# Side-chain edits in a minibinder against a Roseobacteraceae STAS domain

A site that mixes exposed hydrophobic side chains with backbone polar groups and charged residues poses a chemical problem: a binder must cover the nonpolar surface without stranding polar groups away from water. The target here, a STAS domain-containing protein from Roseobacteraceae, presents such a site across its helices and loops.

Target sequence: MSDMTAPKGKAAGTPIKLAERLDFAASESLAAAIGDRRGAALQLNAGNVRFISALSAEILMRARSEWQADGLGFGVVEPSTDFLQGLALLGIPENGLIREDVE

Starting minibinder, 72 residues: SRRDAKQIYGAFEFTPDGKSVSIEKIPEEYLERPPTVEDVEKAIKHYREKAGSSPDFIDALEEQFKRLVKRQ

Co-folded model of the target and the binder:
């Protein structure tokens, strides 16, 4: 009795709005909020992000890997310029976290 | 450059001397000079000890920042 795959292809629920500062202090809450969504497609809205630390970025990359292994959609939407620059600074592939709905 | 120093020490949230910092409160003395390879090595050492996260990610980050400082 464990069929939690019912909404395959279901659009993600309300995106998690990422905090302005994704620093060490925010990282535990970020991981918890993501973990609470395990089992469904997930979108993270990065429009307010002005800074991302290395630890927070690793949390996002780990989550992406977990969702990918689960066969569920995972992506960051509306990334701010600072979010994208933060990922580039950290050497994180731009296609790894960003939802590619456009060309 | 000043922006590069802010981004590097802000990403680690440590100065080379091991002071925990936020990106908005990095002491001016670290922003006034270009970071060196040694500065990166010292700062990431403190991050590595505190974060306790994947060694592979931390190693890749160190190489990324070393390449950044070597360009300038």
């Amino acid at each position: 009795m464990s069929d939690m795959t019912a909404p395959k292809g279901k659009a993600a629920g309300t995106p998690i709005k990422l905090a302005e500062r994704l620093d060490f202090a925010a990282s535990e809450s970020l991981a918890a909020a993501i973990g609470d969504r395990r089992g469904a497609a997930l979108q993270l809205n990065a429009g307010n992000v002005r800074f991302i630390s290395a630890l927070s970025a690793e949390i996002l990359m780990r989550a992406r890997s977990e969702w990918q292994a689960d066969g569920l959609g995972f992506g960051v939407v509306e990334p701010s310029t600072d979010f994208l620059q933060g990922l580039a600074l950290l050497g994180i592939p731009e296609n790894g976290l960003i939802r590619e709905d456009v060309e | 450059s000043r922006r590069d120093a802010k981004q590097i020490y802000g990403a680690f949230e440590f100065t080379p001397d091991g002071k925990s910092v936020s990106i908005e409160k990095i002491p001016e003395e670290y922003l006034e000079r270009p970071p060196t390879v040694e500065d990166v090595e010292k700062a990431i050492k403190h991050y590595r000890e505190k974060a306790g996260s994947s060694p592979d990610f931390i190693d890749a980050l160190e190489e990324q920042f070393k390449r950044l400082v070597k360009r300038q």

All structures are computer models, and every effect on binding is predicted from them rather than measured. Each design is compared with the parent sequence, meaning the best-ranked sequence up to that point.

## 1. Glutamine 64 to valine

Gln64, in binder helix 4, hydrogen-bonds to the backbone of target Ala88 and rests against target Gly91. With valine in its place the design ranks far worse, and the edit is dropped. No reliable bound arrangement emerges, so new contacts cannot be described. Plausibly the loss of the amide matters, and valine's β-branched shape is also poorly suited to a helix.

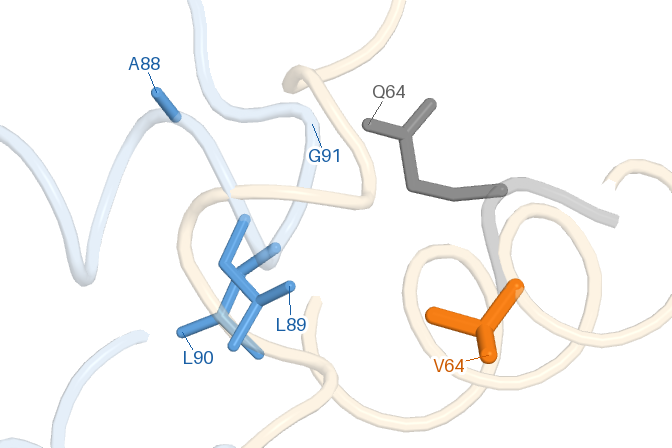
Glutamine 64 to valine, overlaid on the parent pose near target Ala88, Leu89, Leu90 and Gly91, with the old side chain gray, the new one orange and target residues blue. Dashes in these pictures mark polar contacts in a single prediction; some don't hold up in repeat predictions, and the text doesn't count them.

## 2. Glutamate 13 to leucine and isoleucine 23 to glutamine

Both are binder loop positions. Glu13 touches target Phe24, Ser53 and the like-charged Asp23, and hydrogen-bonds to the Phe24 backbone, while Ile23 touches target Phe51. Together the edits are predicted to be neutral, and neither is kept.

Leu13 meets target Phe24, Phe51 and Ser53, and Gln23 still reaches Phe51. Binder Leu61 and Gln64 gain contact with target Ala54 and Leu90, respectively, but binder Tyr47 and Lys50 lose target Phe24. Relief of charge repulsion may be offset by the lost hydrogen bond.

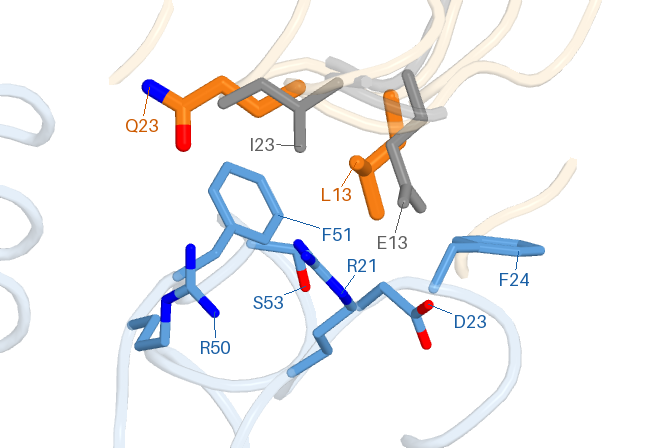
Glutamate 13 to leucine and isoleucine 23 to glutamine, with target Asp23, Phe24, Phe51 and Ser53 among the residues shown.

## 3. Glutamate 29 to proline

Glu29 lies in binder helix 2 and has no persistent contact with the target. Proline is predicted to be tolerated, but brings no gain and is not adopted. It makes no lasting contact either. Proline often disrupts helices, yet this position appears to accommodate it.

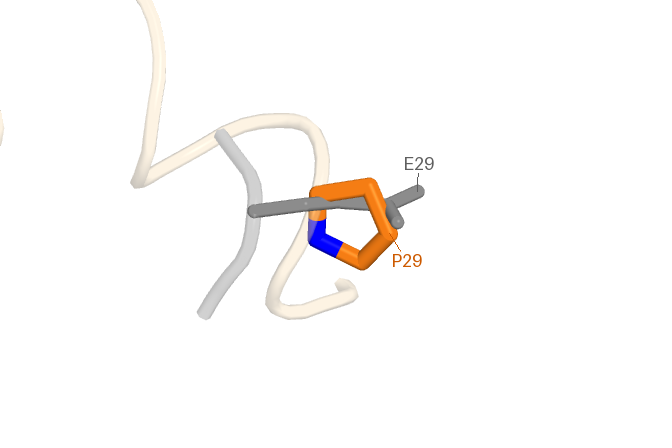
Glutamate 29 to proline, with no target residue near enough to draw.

## 4. Glutamate 13 to leucine and glutamate 24 to aspartate

In the binder's loops, Glu13 lies against target Asp23, Phe24 and Ser53, and Glu24 forms a salt bridge with target Arg21. The design ranks level with the parent sequence, which stays in place.

The shorter binder Asp24 preserves the salt bridge, and Leu13 touches target Phe24 and Leu55. Binder Leu61 picks up target Ala54 and binder Leu68 picks up target Leu89, while binder Tyr47 and Lys50 again lose target Phe24. These gains and losses may roughly cancel.

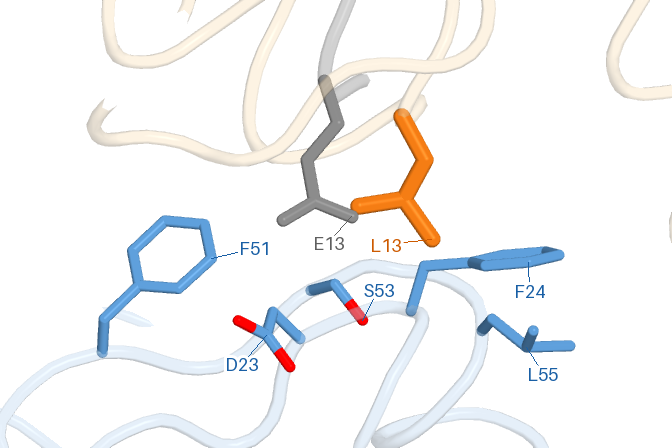
Glutamate 13 to leucine, beside target Asp23, Phe24, Phe51, Ser53 and Leu55.

## 5. Glutamine 64 to asparagine

This edit shortens the helix 4 side chain that bonds to the backbone of target Ala88 and touches Gly91. The ranking is essentially unchanged, and glutamine stays. Asn64 bonds to the backbone of target Leu89 instead and retains the Gly91 contact. Set beside valine, this suggests that an amide able to reach the target backbone matters more than its exact length.

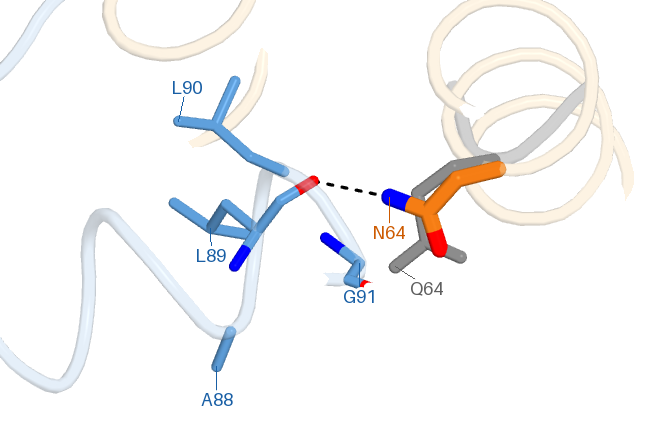
Glutamine 64 to asparagine, alongside target Ala88, Leu89, Leu90 and Gly91.

## 6. Glutamate 13 to alanine and serine 20 to glutamate

Binder Glu13 sits by target Asp23 and Ser53 and bonds to the backbone of target Phe24. Ser20, also in a binder loop, has no stable target partner. The modelled interface improves, and both edits enter the parent sequence.

Ala13 and Glu20 both touch target Phe24, which binder Lys50 largely leaves. Binder Ala51 gains target Leu55, and binder Gln64 gains target Leu90. Removing a carboxylate from beside Asp23 while keeping Phe24 covered is a plausible explanation. However, leucine also removes that charge, with no net gain in designs 2 and 4, and neither edit here can be credited alone.

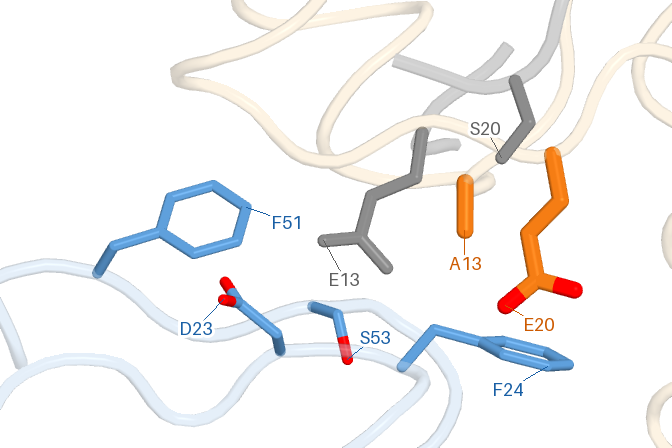
Glutamate 13 to alanine and serine 20 to glutamate, with target Asp23, Phe24, Phe51 and Ser53.

## 7. Aspartate 4 to leucine

Asp4, in binder helix 1, does not consistently touch the target. The leucine variant is a far better predicted binder and becomes the parent sequence. Leu4 has no regular target partner either. Elsewhere, binder Ser54 gains a hydrogen bond to target Glu58, and binder Phe57 loses contact with target Met61. Leucine favors helices more than aspartate does and may steady the fold, but the contacts do not clearly explain so large a gain.

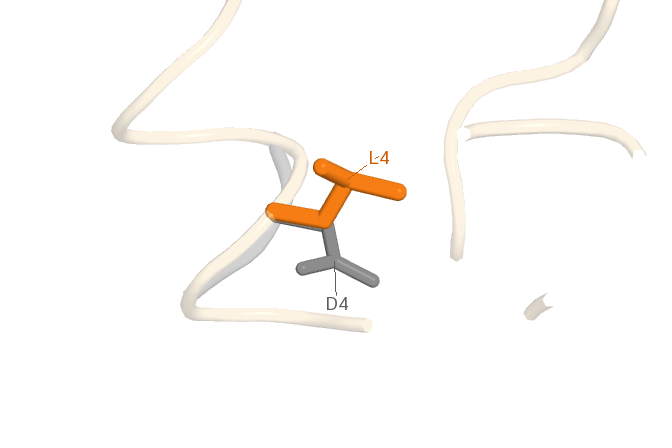
Aspartate 4 to leucine, with no target residue within drawing range.

## 8. Proline 35 to isoleucine

Pro35 occupies a binder loop without sustained target contact. The edit is predicted to be beneficial and is carried forward. Ile35 likewise stays off the interface, so contacts offer no explanation. An effect on the binder's own conformation is possible.

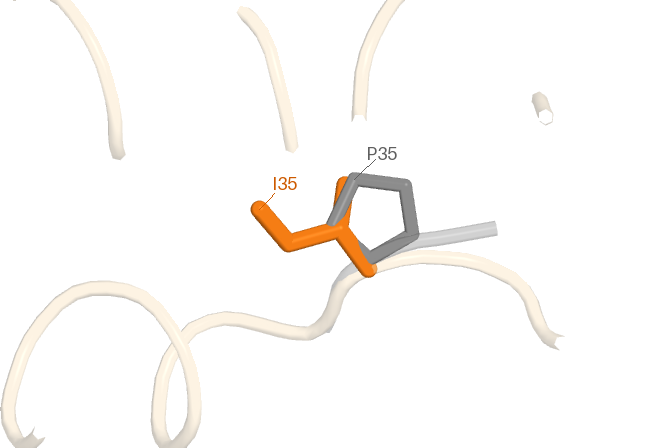
Proline 35 to isoleucine, with no target residue close enough to appear.

## 9. Arginine 71 to glutamate

Arg71, near the binder's C terminus in helix 4, has no regular partner on the target. Reversing its charge is predicted to be neutral, and arginine is retained. Glu71 also finds no partner, which probably explains why the charge matters little.

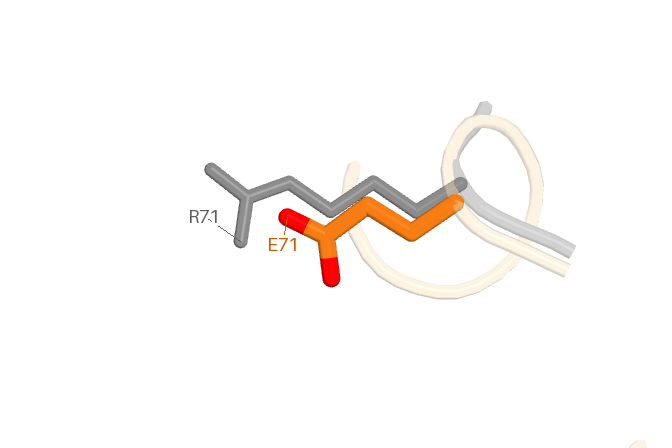
Arginine 71 to glutamate, with the target too distant to be shown.

## 10. Lysine 50 to leucine

Lys50, in binder helix 3, now only grazes target Phe24. The leucine design ranks worse and is set aside. Leu50 forms no lasting target contact, so the edit may simply exchange a well-solvated side chain for exposed hydrophobic surface.

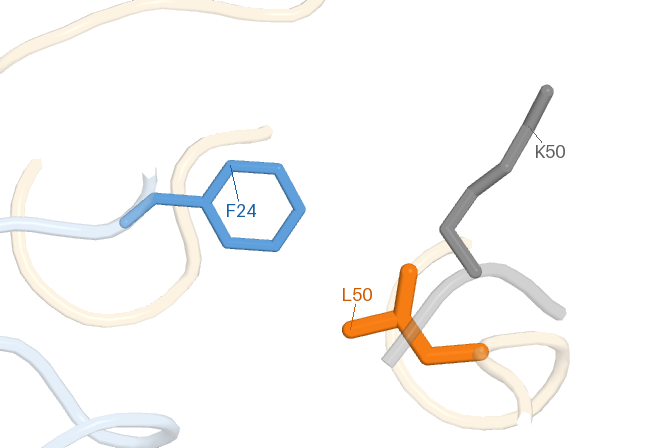
Lysine 50 to leucine, shown with target Phe24.

## 11. Leucine 61 to tyrosine

Leu61, in binder helix 4, nestles against target Ala54 and Leu90. The modelled interface deteriorates sharply with tyrosine, and leucine stays.

Tyr61 keeps both partners, reaches target Ile92 and hydrogen-bonds to the Ala54 backbone. Binder Phe12 and Lys50 gain target Ala54 and Phe24, respectively, while binder Phe57 and Gln64 lose target Ala54 and Leu90. The bulky ring probably displaces its neighbors, at a cost that the added contacts do not repay.

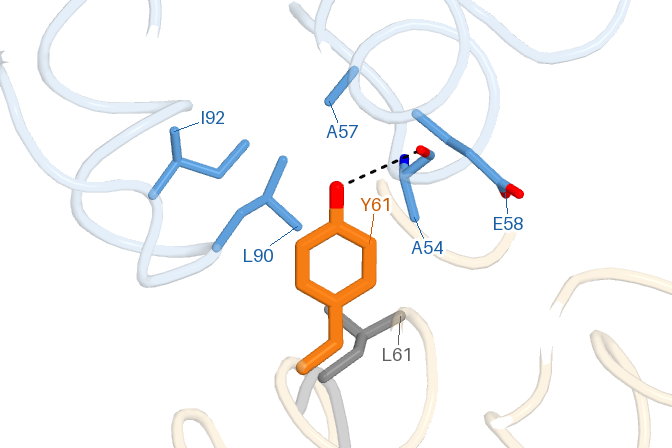
Leucine 61 to tyrosine, among target Ala54, Ala57, Glu58, Leu90 and Ile92.

## 12. Alanine 51 to phenylalanine

Ala51, in binder helix 3, touches target Leu55. Phenylalanine gives a poorer predicted binder and is not kept. The new ring reaches target Phe24 as well as Leu55, and binder Tyr47 gains a hydrogen bond to target Glu58. However, binder Phe14 and Tyr47 lose target Phe24, and binder Leu61 loses target Ala54. The ring seems to compete for surface that is already covered.

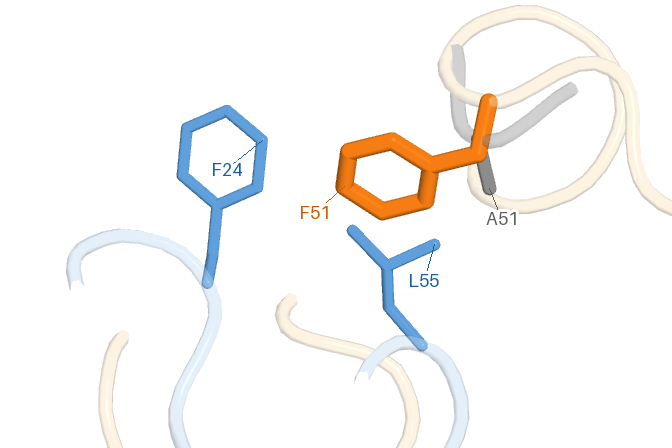
Alanine 51 to phenylalanine, next to target Phe24 and Leu55.

## 13. Tyrosine 47 to tryptophan

Tyr47, in binder helix 3, lies against target Phe24, Ala54 and Leu55 and hydrogen-bonds to the Leu55 backbone. The edit is predicted to be deleterious and is discarded. Trp47 touches the same residues without the hydrogen bond. From this design alone, either the missing bond or the larger ring could be responsible.

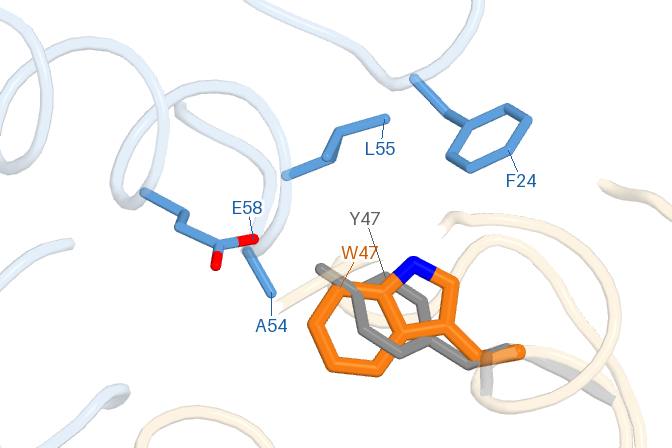
Tyrosine 47 to tryptophan, with target Phe24, Ala54, Leu55 and Glu58.

## 14. Tyrosine 47 to phenylalanine

This edit removes only the hydroxyl through which binder Tyr47 bonds to target Leu55. The design ranks about the same, and the parent sequence keeps tyrosine. Phe47 maintains contact with target Phe24, Ala54 and Leu55. The hydrogen bond therefore appears dispensable, and tryptophan's penalty more likely comes from its size or shape.

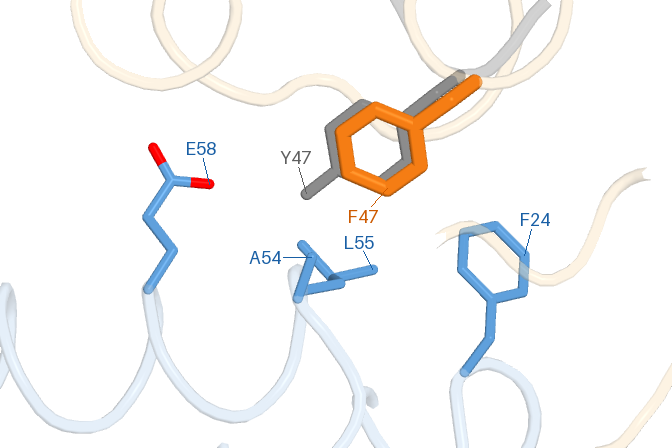
Tyrosine 47 to phenylalanine, facing target Phe24, Ala54, Leu55 and Glu58.

## 15. Leucine 61 to histidine

Binder Leu61 supplies aliphatic contact with target Ala54 and Leu90. Histidine is predicted to be severely damaging and is rejected.

His61 touches target Leu90 and bonds to its backbone, but leaves target Ala54, which binder Phe12 now contacts. Binder Ser54 loses its backbone hydrogen bond with target Glu58, and binder Gln64 loses Leu90. As with tyrosine, a new hydrogen bond apparently cannot compensate for a flat, polar-bearing ring in a space that suits leucine.

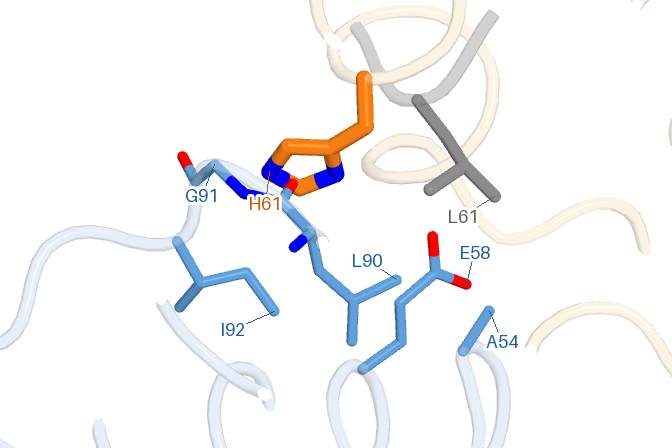
Leucine 61 to histidine, among target Ala54, Glu58, Leu90, Gly91 and Ile92.

## 16. Alanine 11 to aspartate

Ala11, in binder helix 1, shares a backbone-to-backbone hydrogen bond with target Ala54. The aspartate design ranks far worse, leaving the parent sequence unchanged. The variant cannot be placed on the target with confidence. Because the two backbones approach closely here, a carboxylate probably lacks both room and access to water.

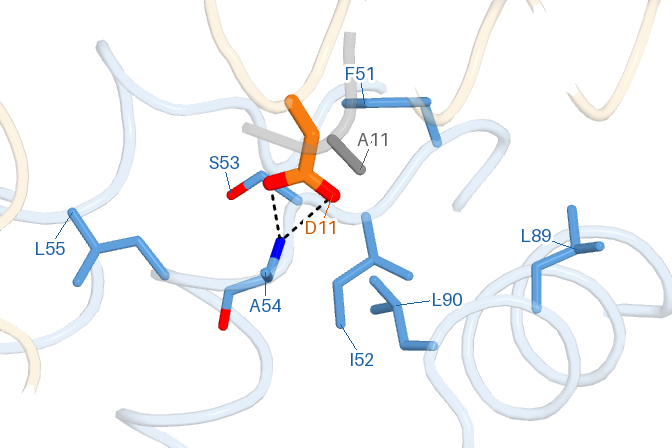
Alanine 11 to aspartate, with target Phe51, Ile52, Ser53, Ala54, Leu55, Leu89 and Leu90.

## The best-ranked sequence and what the target favors

Design 8 is the best overall. It combines aspartate 4 to leucine, glutamate 13 to alanine, serine 20 to glutamate and proline 35 to isoleucine. It ranks far better than the starting sequence, and its interface is modelled with confidence.

Final sequence: SRRLAKQIYGAFAFTPDGKEVSIEKIPEEYLERPITVEDVEKAIKHYREKAGSSPDFIDALEEQFKRLVKRQ

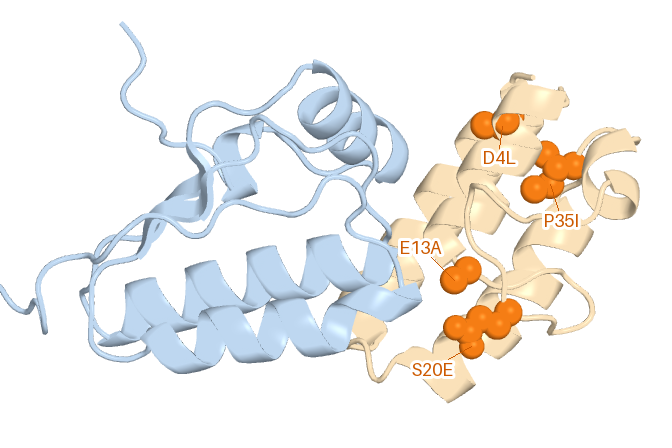
The whole final complex, with the target pale blue, the binder pale orange and the side chains that differ from the start as orange spheres.

The predictions favor closely fitted cover of two hydrophobic patches. Over target Phe24, Ala54 and Leu55, they prefer tyrosine or phenylalanine at binder position 47, a small residue at 51, and alanine at 11, where the backbones meet. Binder Ala13 and Glu20, favored as a pair, join Phe14 around target Phe24, while binder Ile23 and Glu24 touch target Phe51 and Arg21.

Over target Leu89 and Leu90, the predictions favor leucine at binder position 61 and an amide at 64 that reaches the target backbone, accompanied by binder Gln7, Phe65 and Leu68. Binder Ser53 and Ser54 hydrogen-bond to target Glu58, which binder Phe57 also touches. Away from the interface, binder Leu4 and Ile35 improve predicted binding, perhaps through the fold.

The changes to avoid in the binder, on these predictions, are aspartate at 11, tyrosine or histidine at 61 and valine at 64, followed by tryptophan at 47, leucine at 50 and phenylalanine at 51. At this site, side chains that fit the available space appear to count for more than added bulk or extra hydrogen bonds.